Mutations in a minibinder against the AbiEii nucleotidyl transferase toxin

The starting design was a helical minibinder of 66 residues, modelled against the nucleotidyl transferase AbiEii toxin of a type IV toxin-antitoxin system from Mycobacteriales. All structures and outcomes described here are computed predictions that have not been checked by experiment.

Target sequence: MEVTLLDVLRSAARLQQLVPDAILVGGSAAAWHAGHRLSTDHDHVLADLRSRFDLVLDALETDPDWVLNRAVPGKIILGRLGDIEAGVRQLIRQRPLETERIDIGDEKVIVPTPEETLRIKAYLVVKRNQTRDYLDVAALSDRFGRAWAADTLAQIDDYYAAKEGDDSVATQVARQLGRPSPADETTTLRLSGYKGLAAKWHDWNAVVDVCVDVADRMVE

Starting binder sequence: RKFDSEEDEENYDDWMSLFKDIANENGLSAYQTFDILKEEIGEDQAELFEELLGENMDEDQYWYFI

The two are predicted to dock like this:
Amino acid sequence: MEVTLLDVLRSAARLQQLVPDAILVGGSAAAWHAGHRLSTDHDHVLADLRSRFDLVLDALETDPDWVLNRAVPGKIILGRLGDIEAGVRQLIRQRPLETERIDIGDEKVIVPTPEETLRIKAYLVVKRNQTRDYLDVAALSDRFGRAWAADTLAQIDDYYAAKEGDDSVATQVARQLGRPSPADETTTLRLSGYKGLAAKWHDWNAVVDVCVDVADRMVE
Amino acid sequence: RKFDSEEDEENYDDWMSLFKDIANENGLSAYQTFDILKEEIGEDQAELFEELLGENMDEDQYWYFI
Repeated sequence: MEVTLLDVLRSAARLQQLVPDAILVGGSAAAWHAGHRLSTDHDHVLADLRSRFDLVLDALETDPDWVLNRAVPGKIILGRLGDIEAGVRQLIRQRPLETERIDIGDEKVIVPTPEETLRIKAYLVVKRNQTRDYLDVAALSDRFGRAWAADTLAQIDDYYAAKEGDDSVATQVARQLGRPSPADETTTLRLSGYKGLAAKWHDWNAVVDVCVDVADRMVE
Repeated sequence: RKFDSEEDEENYDDWMSLFKDIANENGLSAYQTFDILKEEIGEDQAELFEELLGENMDEDQYWYFI
């Protein structure tokens, strides 16, 4: 049985009922906003997982379909809710996420706004440099506008601080989008097999063209 | 960094490097990466890695667990 995006989002709604302050982030939030690919798991962030870690674990355990996989105290909980992999993580930036509510059937799911989703994915391009993060940036930029994307990312320093001695996050984003070189380069050669990926993105050059355009606009 | 021994510190660095390599192989989730790591280093060592992560994970390492 293949897991659909709708299945993932319903599972996310169920997790948010157990942990009401959780916000759905990651690939499933990006896939909802941009419509460009499938996602088979969900991730949530909490502002205060560090202080409520045991309470959150206990809350998840009240659902008989929850199975814990790994827990890093105060930081990360990984498990499954039925057949769907799920994570809950400590939000590590100071500024709260900007969120909106989406309707999944009769249920509500709290997700970041499209702008916030773009900022999160662009930050991940800087921090882990993976192909899927470039795909998500390109798809969001195409869906909502390349000028919109550049304007959004030009303000990313208000949300994420660079480490002492590093260039600003905005500078790092512009540099990496301007010349994409993902750490998992072989994935770029197999995009036609990337599950559920819209055909327009099967050519890595299409992704690169959008990322470069956004980067050029950021530095205008 | 807070390690009880030099051996724990070296193991942590090695396992973190291995975790990142596994995660970068097809863009794997943290869930999938931990499962593969456990197969590679064994269950006892994976448990120790989890304990060491709780005390030592920095912000740059954190982003590989998303």

The binder's second and third helices lay against the target's strands, with binder Y31 and F34 covering target N69, R70 and L78 through R80, and binder E50 paired with target R70. The end of the third helix and the following loop made backbone hydrogen bonds to target K75. On the fourth helix, Y62 sat among target I76, R89 and I92, while W63 reached target I92, Y123, L124 and K127. Mutations are always in the binder, and each trial was compared with the parent, the best design up to that point.

Trial 1 introduced K38E+Q61E, and the model suggested that the pair left affinity higher than before. On the second helix, K38 had held a positive charge close to target R70, and glutamate replaced that repulsion with a salt bridge. Position 61, on the fourth helix, made no lasting contact with the target in either form. The charge reversal is the likelier explanation, but the mutations were not tested apart. Both were carried forward in the new parent.

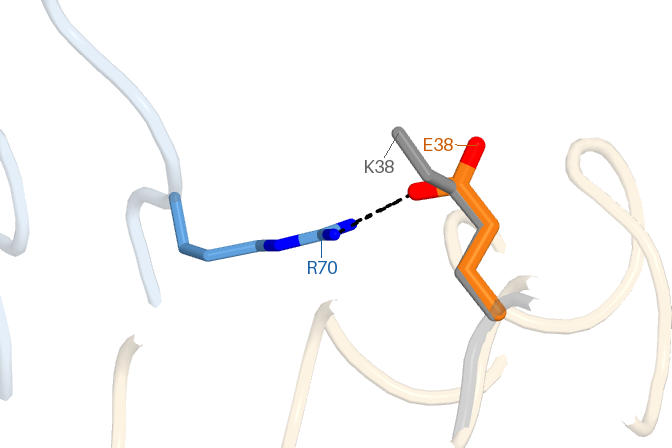
K38E beside target R70, with the old side chain in gray, the new one in orange and the target's residues in blue. Here and below, any dashes link polar atoms that lie close in one sampled model; the text counts only contacts that most of the models share.

In trial 2, with E50L on the third helix, predicted binding was essentially unaffected. Glutamate had both rested against target R70 and formed a salt bridge with it, whereas leucine kept only the packing. Nonpolar contact with the arginine may have made up for the lost charge pair, especially with binder E38 available as a partner. The parent kept E50.

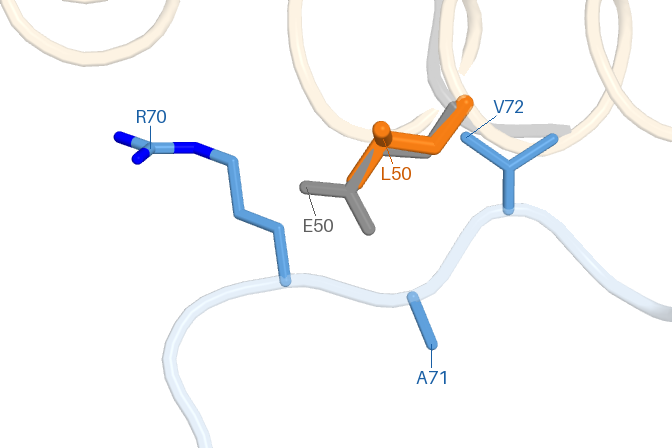
E50L with target R70, A71 and V72.

Trial 3 tried E50W, a probable impairment. Tryptophan also lay against target R70 without a salt bridge, but now binder L53 and G54 lost their backbone hydrogen bonds to target K75, and binder M57 lost its packing there. Since leucine had been tolerated, the bulk of the ring seems a likelier cause than the missing charge.

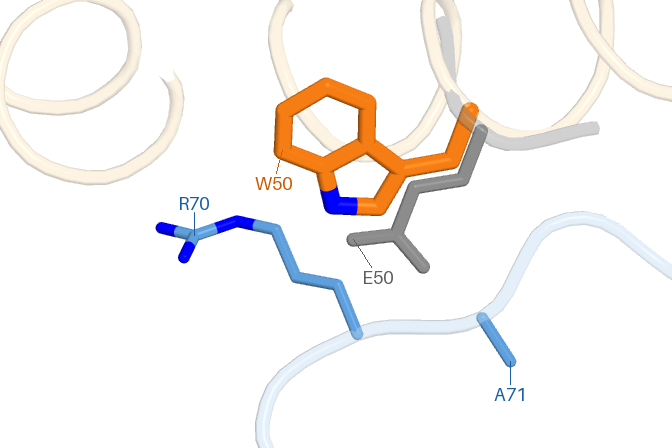
E50W with target R70 and A71.

By the model's reckoning, the Y62V variant of trial 4 was a far weaker binder than the parent. From the fourth helix, tyrosine had lain against target R89 and I92 and hydrogen-bonded to the backbone of target Q90. Valine retained only the contact with I92, which binder E59 meanwhile lost. A short, branched side chain apparently could neither fill this site nor reach its polar partner.

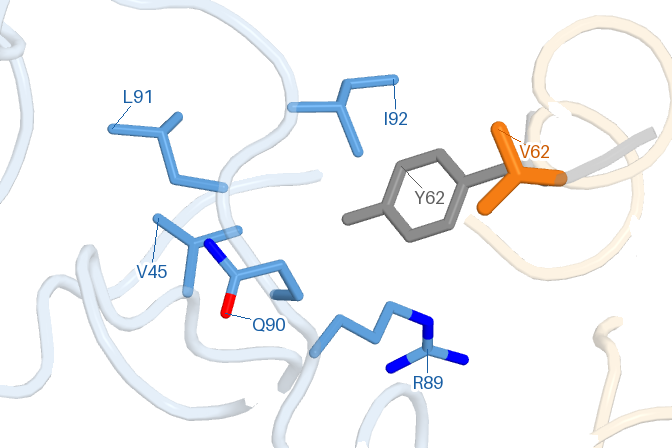
Y62V with target V45 and R89 through I92.

When E38Y was introduced in trial 5, the modelled complex was weaker. Tyrosine leaned against target R70 in place of the salt bridge. Elsewhere, binder N24 gained contact with target A183, and binder Y62 lost its packing against target R89. Together with trial 1, this suggests that position 38 is better served by a negative charge than by a ring beside the arginine.

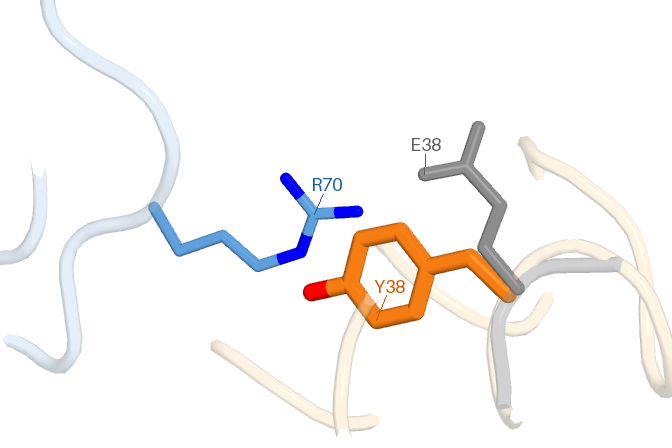
E38Y next to target R70.

All told, the E59V variant of trial 6 was predicted to bind more weakly. Both side chains touched target I92 from the fourth helix, and binder F34 and D35 even gained hydrogen bonds to target R70 and N69, respectively. These contacts do not explain the loss. Valine's poor fit to helices, or the removal of a negative charge near a basic surface, may have contributed.

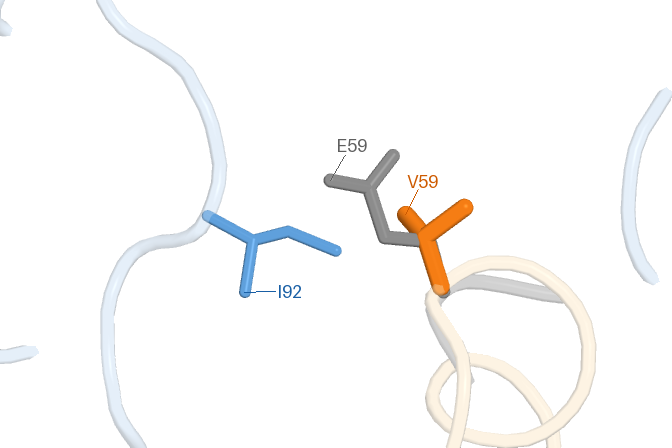
E59V next to target I92.

For trial 7, the model suggested that E50R lowered affinity. Arginine made contact with target R70 and V72, but it turned a salt bridge into a close meeting of positive charges, and binder M57 came away from target I76. Position 50 had tolerated a neutral leucine, so repulsion is a plausible cause here.

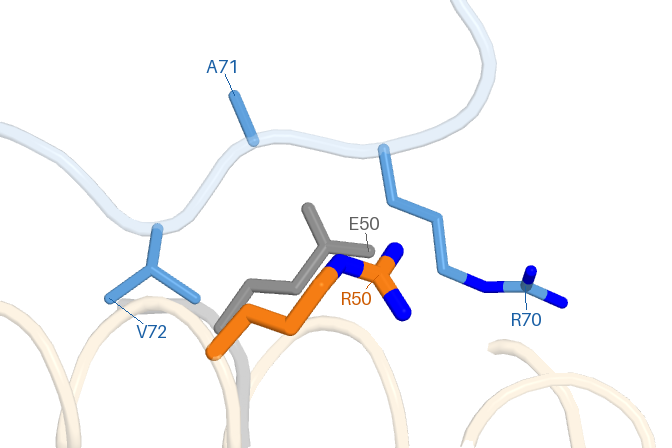
E50R with target R70, A71 and V72.

With S29E+G54A in trial 8, predicted binding suffered. S29, in the loop before the second helix, had hydrogen-bonded to target E85, and G54, on the third helix, to target K75 through its backbone. The binder shifted to a different pose, in which E29 met target R93 and Q94 and A54 only grazed target K127 through N129 and A183. Binder Y31 lost its hold on target N69, G79 and R80. An acid next to E85, or a methyl group where glycine had been, could each have unsettled the original pose.

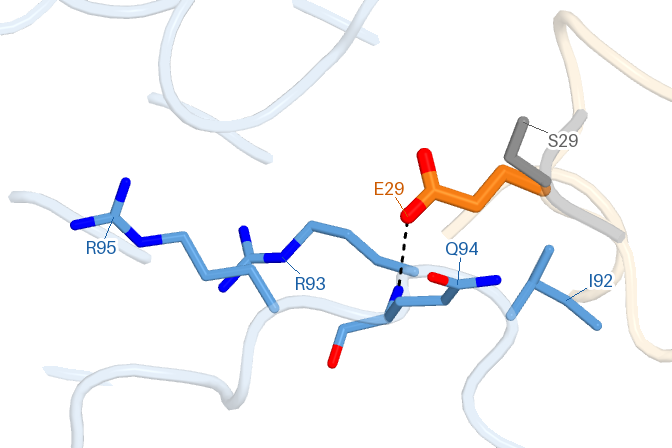
S29E with target I92, R93, Q94 and R95, the old binder laid onto the new pose.

Trial 9 combined A23V+Y62W, and the prediction was an impairment. Position 23, on the first helix, only brushed target Q130 before and after. Tryptophan preserved the packing against target R89 and I92 but lacked the hydrogen bond to the Q90 backbone. Binder M57 also lost target I76, while binder N24 gained target A183. A large ring alone may not be enough at position 62, although A23V could share the blame.

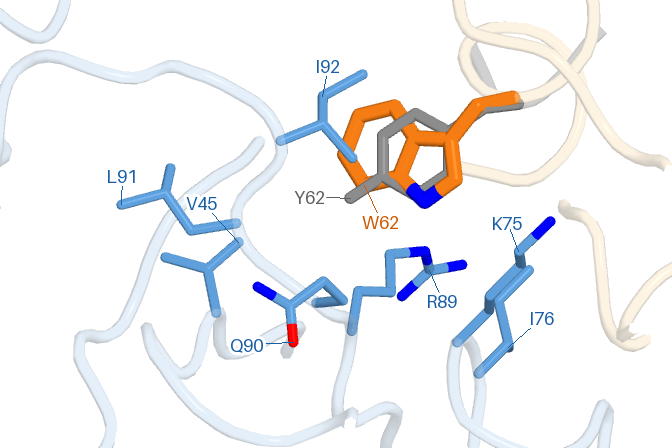
Y62W with target K75, I76 and R89 through I92.

The Y62I+I66G variant of trial 10 was, by the model's reckoning, a weaker binder than the parent. Isoleucine at 62 touched target I76 and I92 but gave up target R89 and Q90. At the binder's C-terminus, glycine kept the backbone hydrogen bond to target R128 and lost the packing against R89. Binder D60 and W63 gained contacts with target K127 and R128, respectively, while binder G54 lost its bond to target K75. The result fits a need for tyrosine at 62 but cannot tell us the effect of glycine alone.

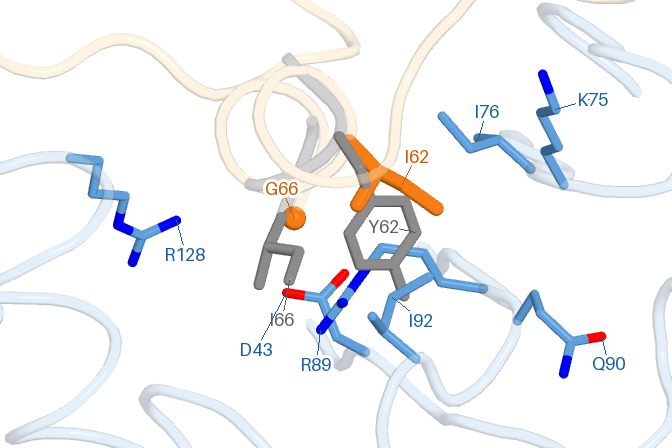
Y62I+I66G with target I76, R89, Q90, I92 and R128.

When N56S+F65W was introduced in trial 11, the computed complex was weaker. At the end of the third helix, S56 made a backbone hydrogen bond to target K75, which asparagine had hardly reached. On the fourth helix, W65 kept the backbone bond to target R89 but lay against K75, whereas phenylalanine had lain against target I76. Binder M57 lost its hold on both K75 and I76, and a new salt bridge from binder E59 to target R50 did not compensate. The larger ring may have displaced the methionine, though neither mutation was tested alone.

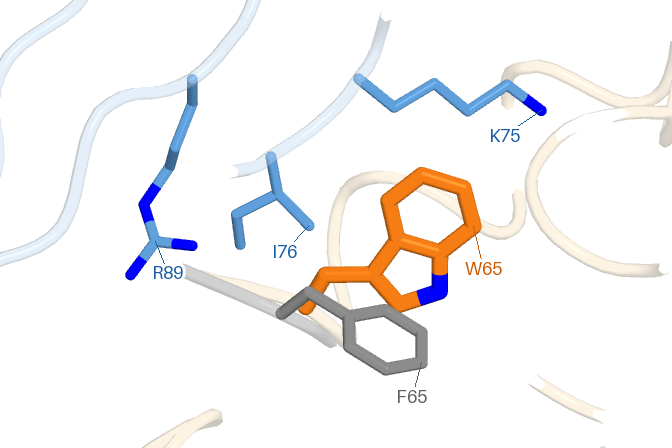
F65W with target K75, I76 and R89.

Overall, the A30M variant of trial 12 was expected to bind more weakly. Alanine on the second helix had sat just at the edge of target L78 and R89, and methionine reached both, along with target I76. However, binder M57 lost I76 and binder Y62 lost R89. The longer side chain seems to have competed for surface that its neighbours already covered.

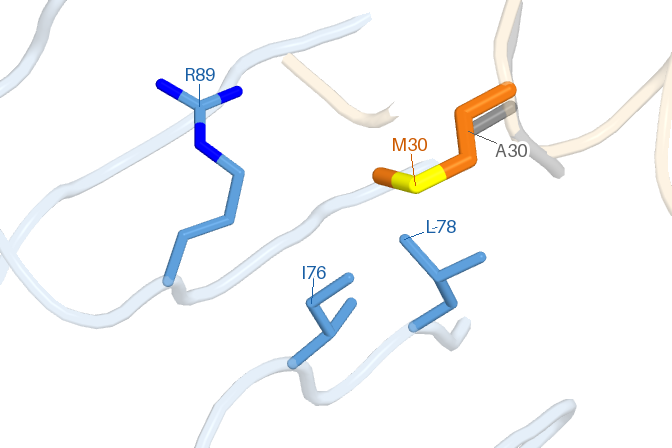
A30M with target I76, L78 and R89.

The model suggested that I66V, in trial 13, left affinity about where it was. Valine retained both the packing against target R89 and the backbone hydrogen bond to target R128, as might be expected of so similar a side chain. Further away, binder E50 traded its salt bridge with target R70 for contacts with target A71, and binder L53 and M57 loosened from target K75. The parent was unchanged.

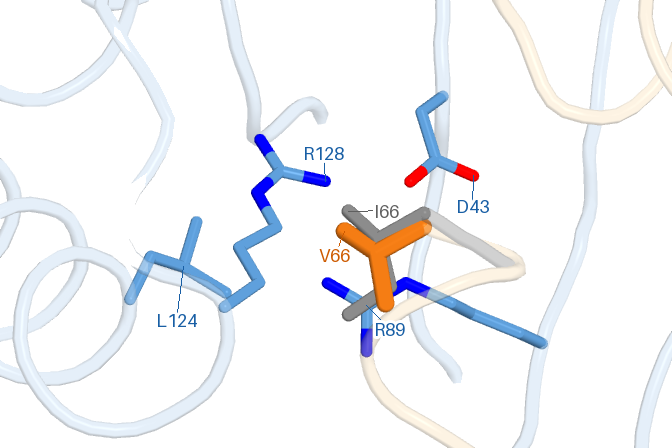
I66V with target D43, R89, L124 and R128.

With I66A in trial 14, predicted binding improved. Alanine gave up the packing against target R89 but kept the backbone bond to target R128, and binder N24 gained contact with target A183. That contact had also appeared in weaker variants, so it is an unconvincing explanation. Possibly a small side chain let the chain end settle more easily between the two arginines. I66A joined K38E+Q61E in the new parent.

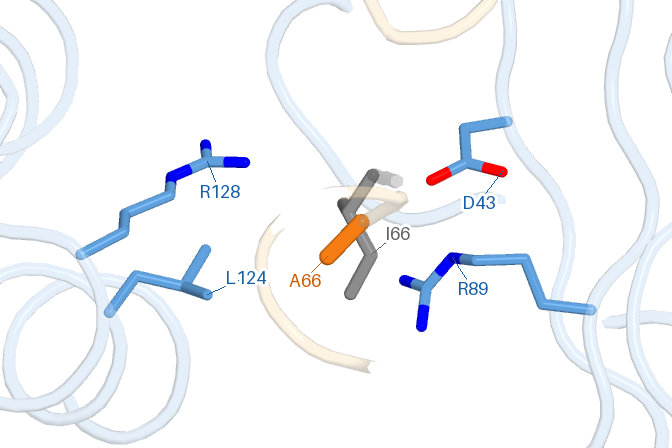
I66A with target D43, R89, L124 and R128.

Trial 15 tested Y64F, a probable wash. In this parent, the tyrosine on the fourth helix only skimmed target K127 and R128. Phenylalanine settled against R128, and binder S29 regained a hydrogen bond to target E85. The hydroxyl at 64 appeared to matter little, and the mutation was not kept.

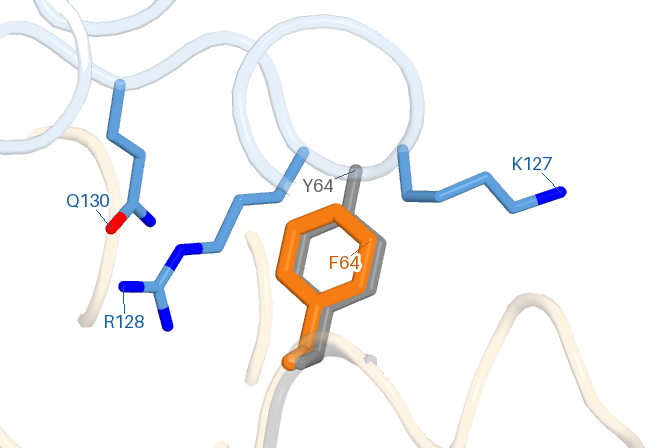
Y64F with target K127, R128 and Q130.

In trial 16, the model rated the Y62F variant a weaker binder than the parent. Here Y62 had hydrogen-bonded to both target R89 and the Q90 backbone. Phenylalanine made neither bond and lay against target I76 and I92 instead of R89 and I92. New backbone hydrogen bonds, from binder E25 to target T186 and from binder F65 to R89, did not offset this. Because only the hydroxyl was removed, this is direct evidence within the model that the polar tip helps anchor the ring.

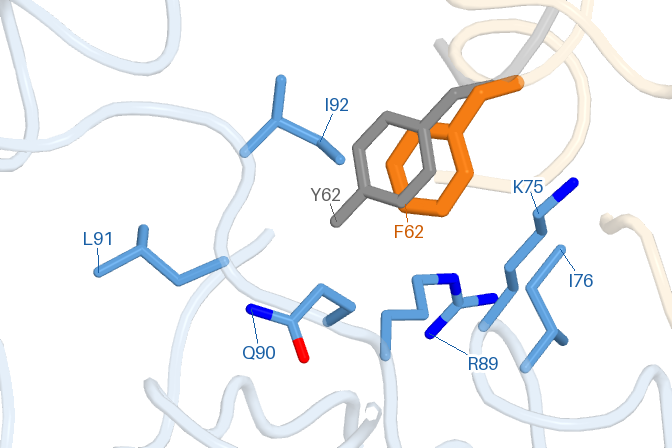
Y62F with target I76 and R89 through I92.

When A30G+F34L was introduced in trial 17, the modelled complex was far weaker. Both positions lie on the second helix, where F34 had covered target R70, V72 and L78, and A30 had lightly touched L78. Neither replacement kept a stable contact. Nearby interactions rearranged: binder N24 moved its hydrogen bond from target Q130 to D184, binder G27 lost target R132, and binder Y31 slid from target G79 to L78. Losing the aromatic ring probably hurt, and glycine may also have loosened the helix, but their shares are unknown.

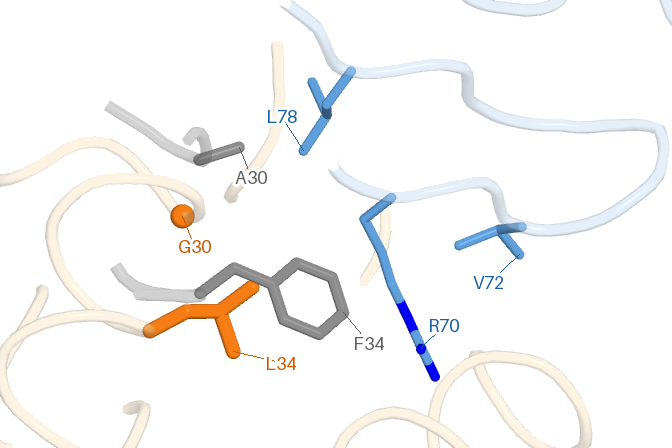
A30G+F34L with target R70, V72 and L78.

All told, the E25K+Y62F variant of trial 18 was predicted to bind far more weakly. Phenylalanine again lost the hydrogen bonds to target R89 and Q90. Position 25, on the first helix, was only in marginal contact with target T186 as either residue. Since Y62F alone had cost less, E25K appears to have added to the damage. Its contacts do not show why, though extra positive charge may be unwelcome against so basic a surface.

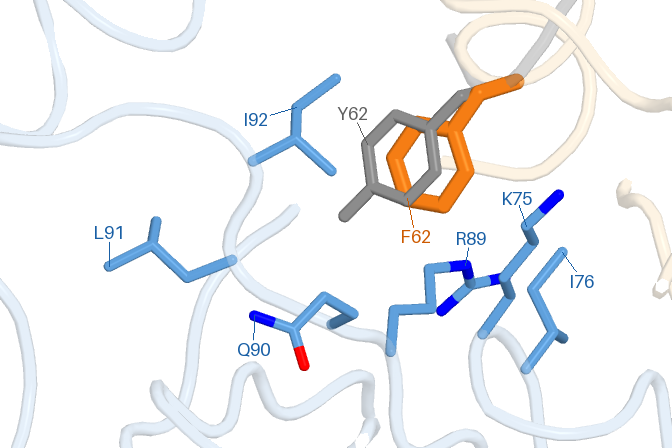
Y62F, from the E25K+Y62F variant, with target I76 and R89 through I92.

The best design overall was the one from trial 14, carrying K38E+Q61E+I66A. It was predicted to bind far better than the starting design, and its interface was modelled with confidence.

Final binder sequence: RKFDSEEDEENYDDWMSLFKDIANENGLSAYQTFDILEEEIGEDQAELFEELLGENMDEDEYWYFA

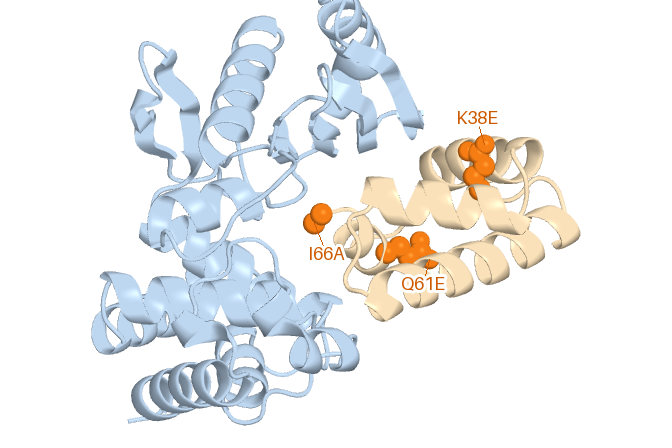
The whole final complex, with the target in pale blue, the binder in pale orange and the side chains that differ from the start as orange spheres.

For this target, the predictions favor a binder that meets R70 with negative charge. Glutamate was preferred at binder position 38, while position 50 accepted glutamate or leucine but fared worse with tryptophan or arginine. They favor tyrosine at binder position 62, where the ring lies against target R89 and I92 and the hydroxyl can hydrogen-bond. They also favor keeping binder F34 over target R70, V72 and L78, with alanine at position 30, although F34 was only changed as part of a pair. At binder position 66, alanine did best, keeping the backbone bond to target R128 with little bulk.

Binder Y31, D60 and W63 also contributed to the modelled interface but were never varied. The predictions argue against larger side chains that crowd binder M57 away from target K75 and I76, against valine in place of binder E59, and against adding positive charge to a binder that faces so many arginines and lysines.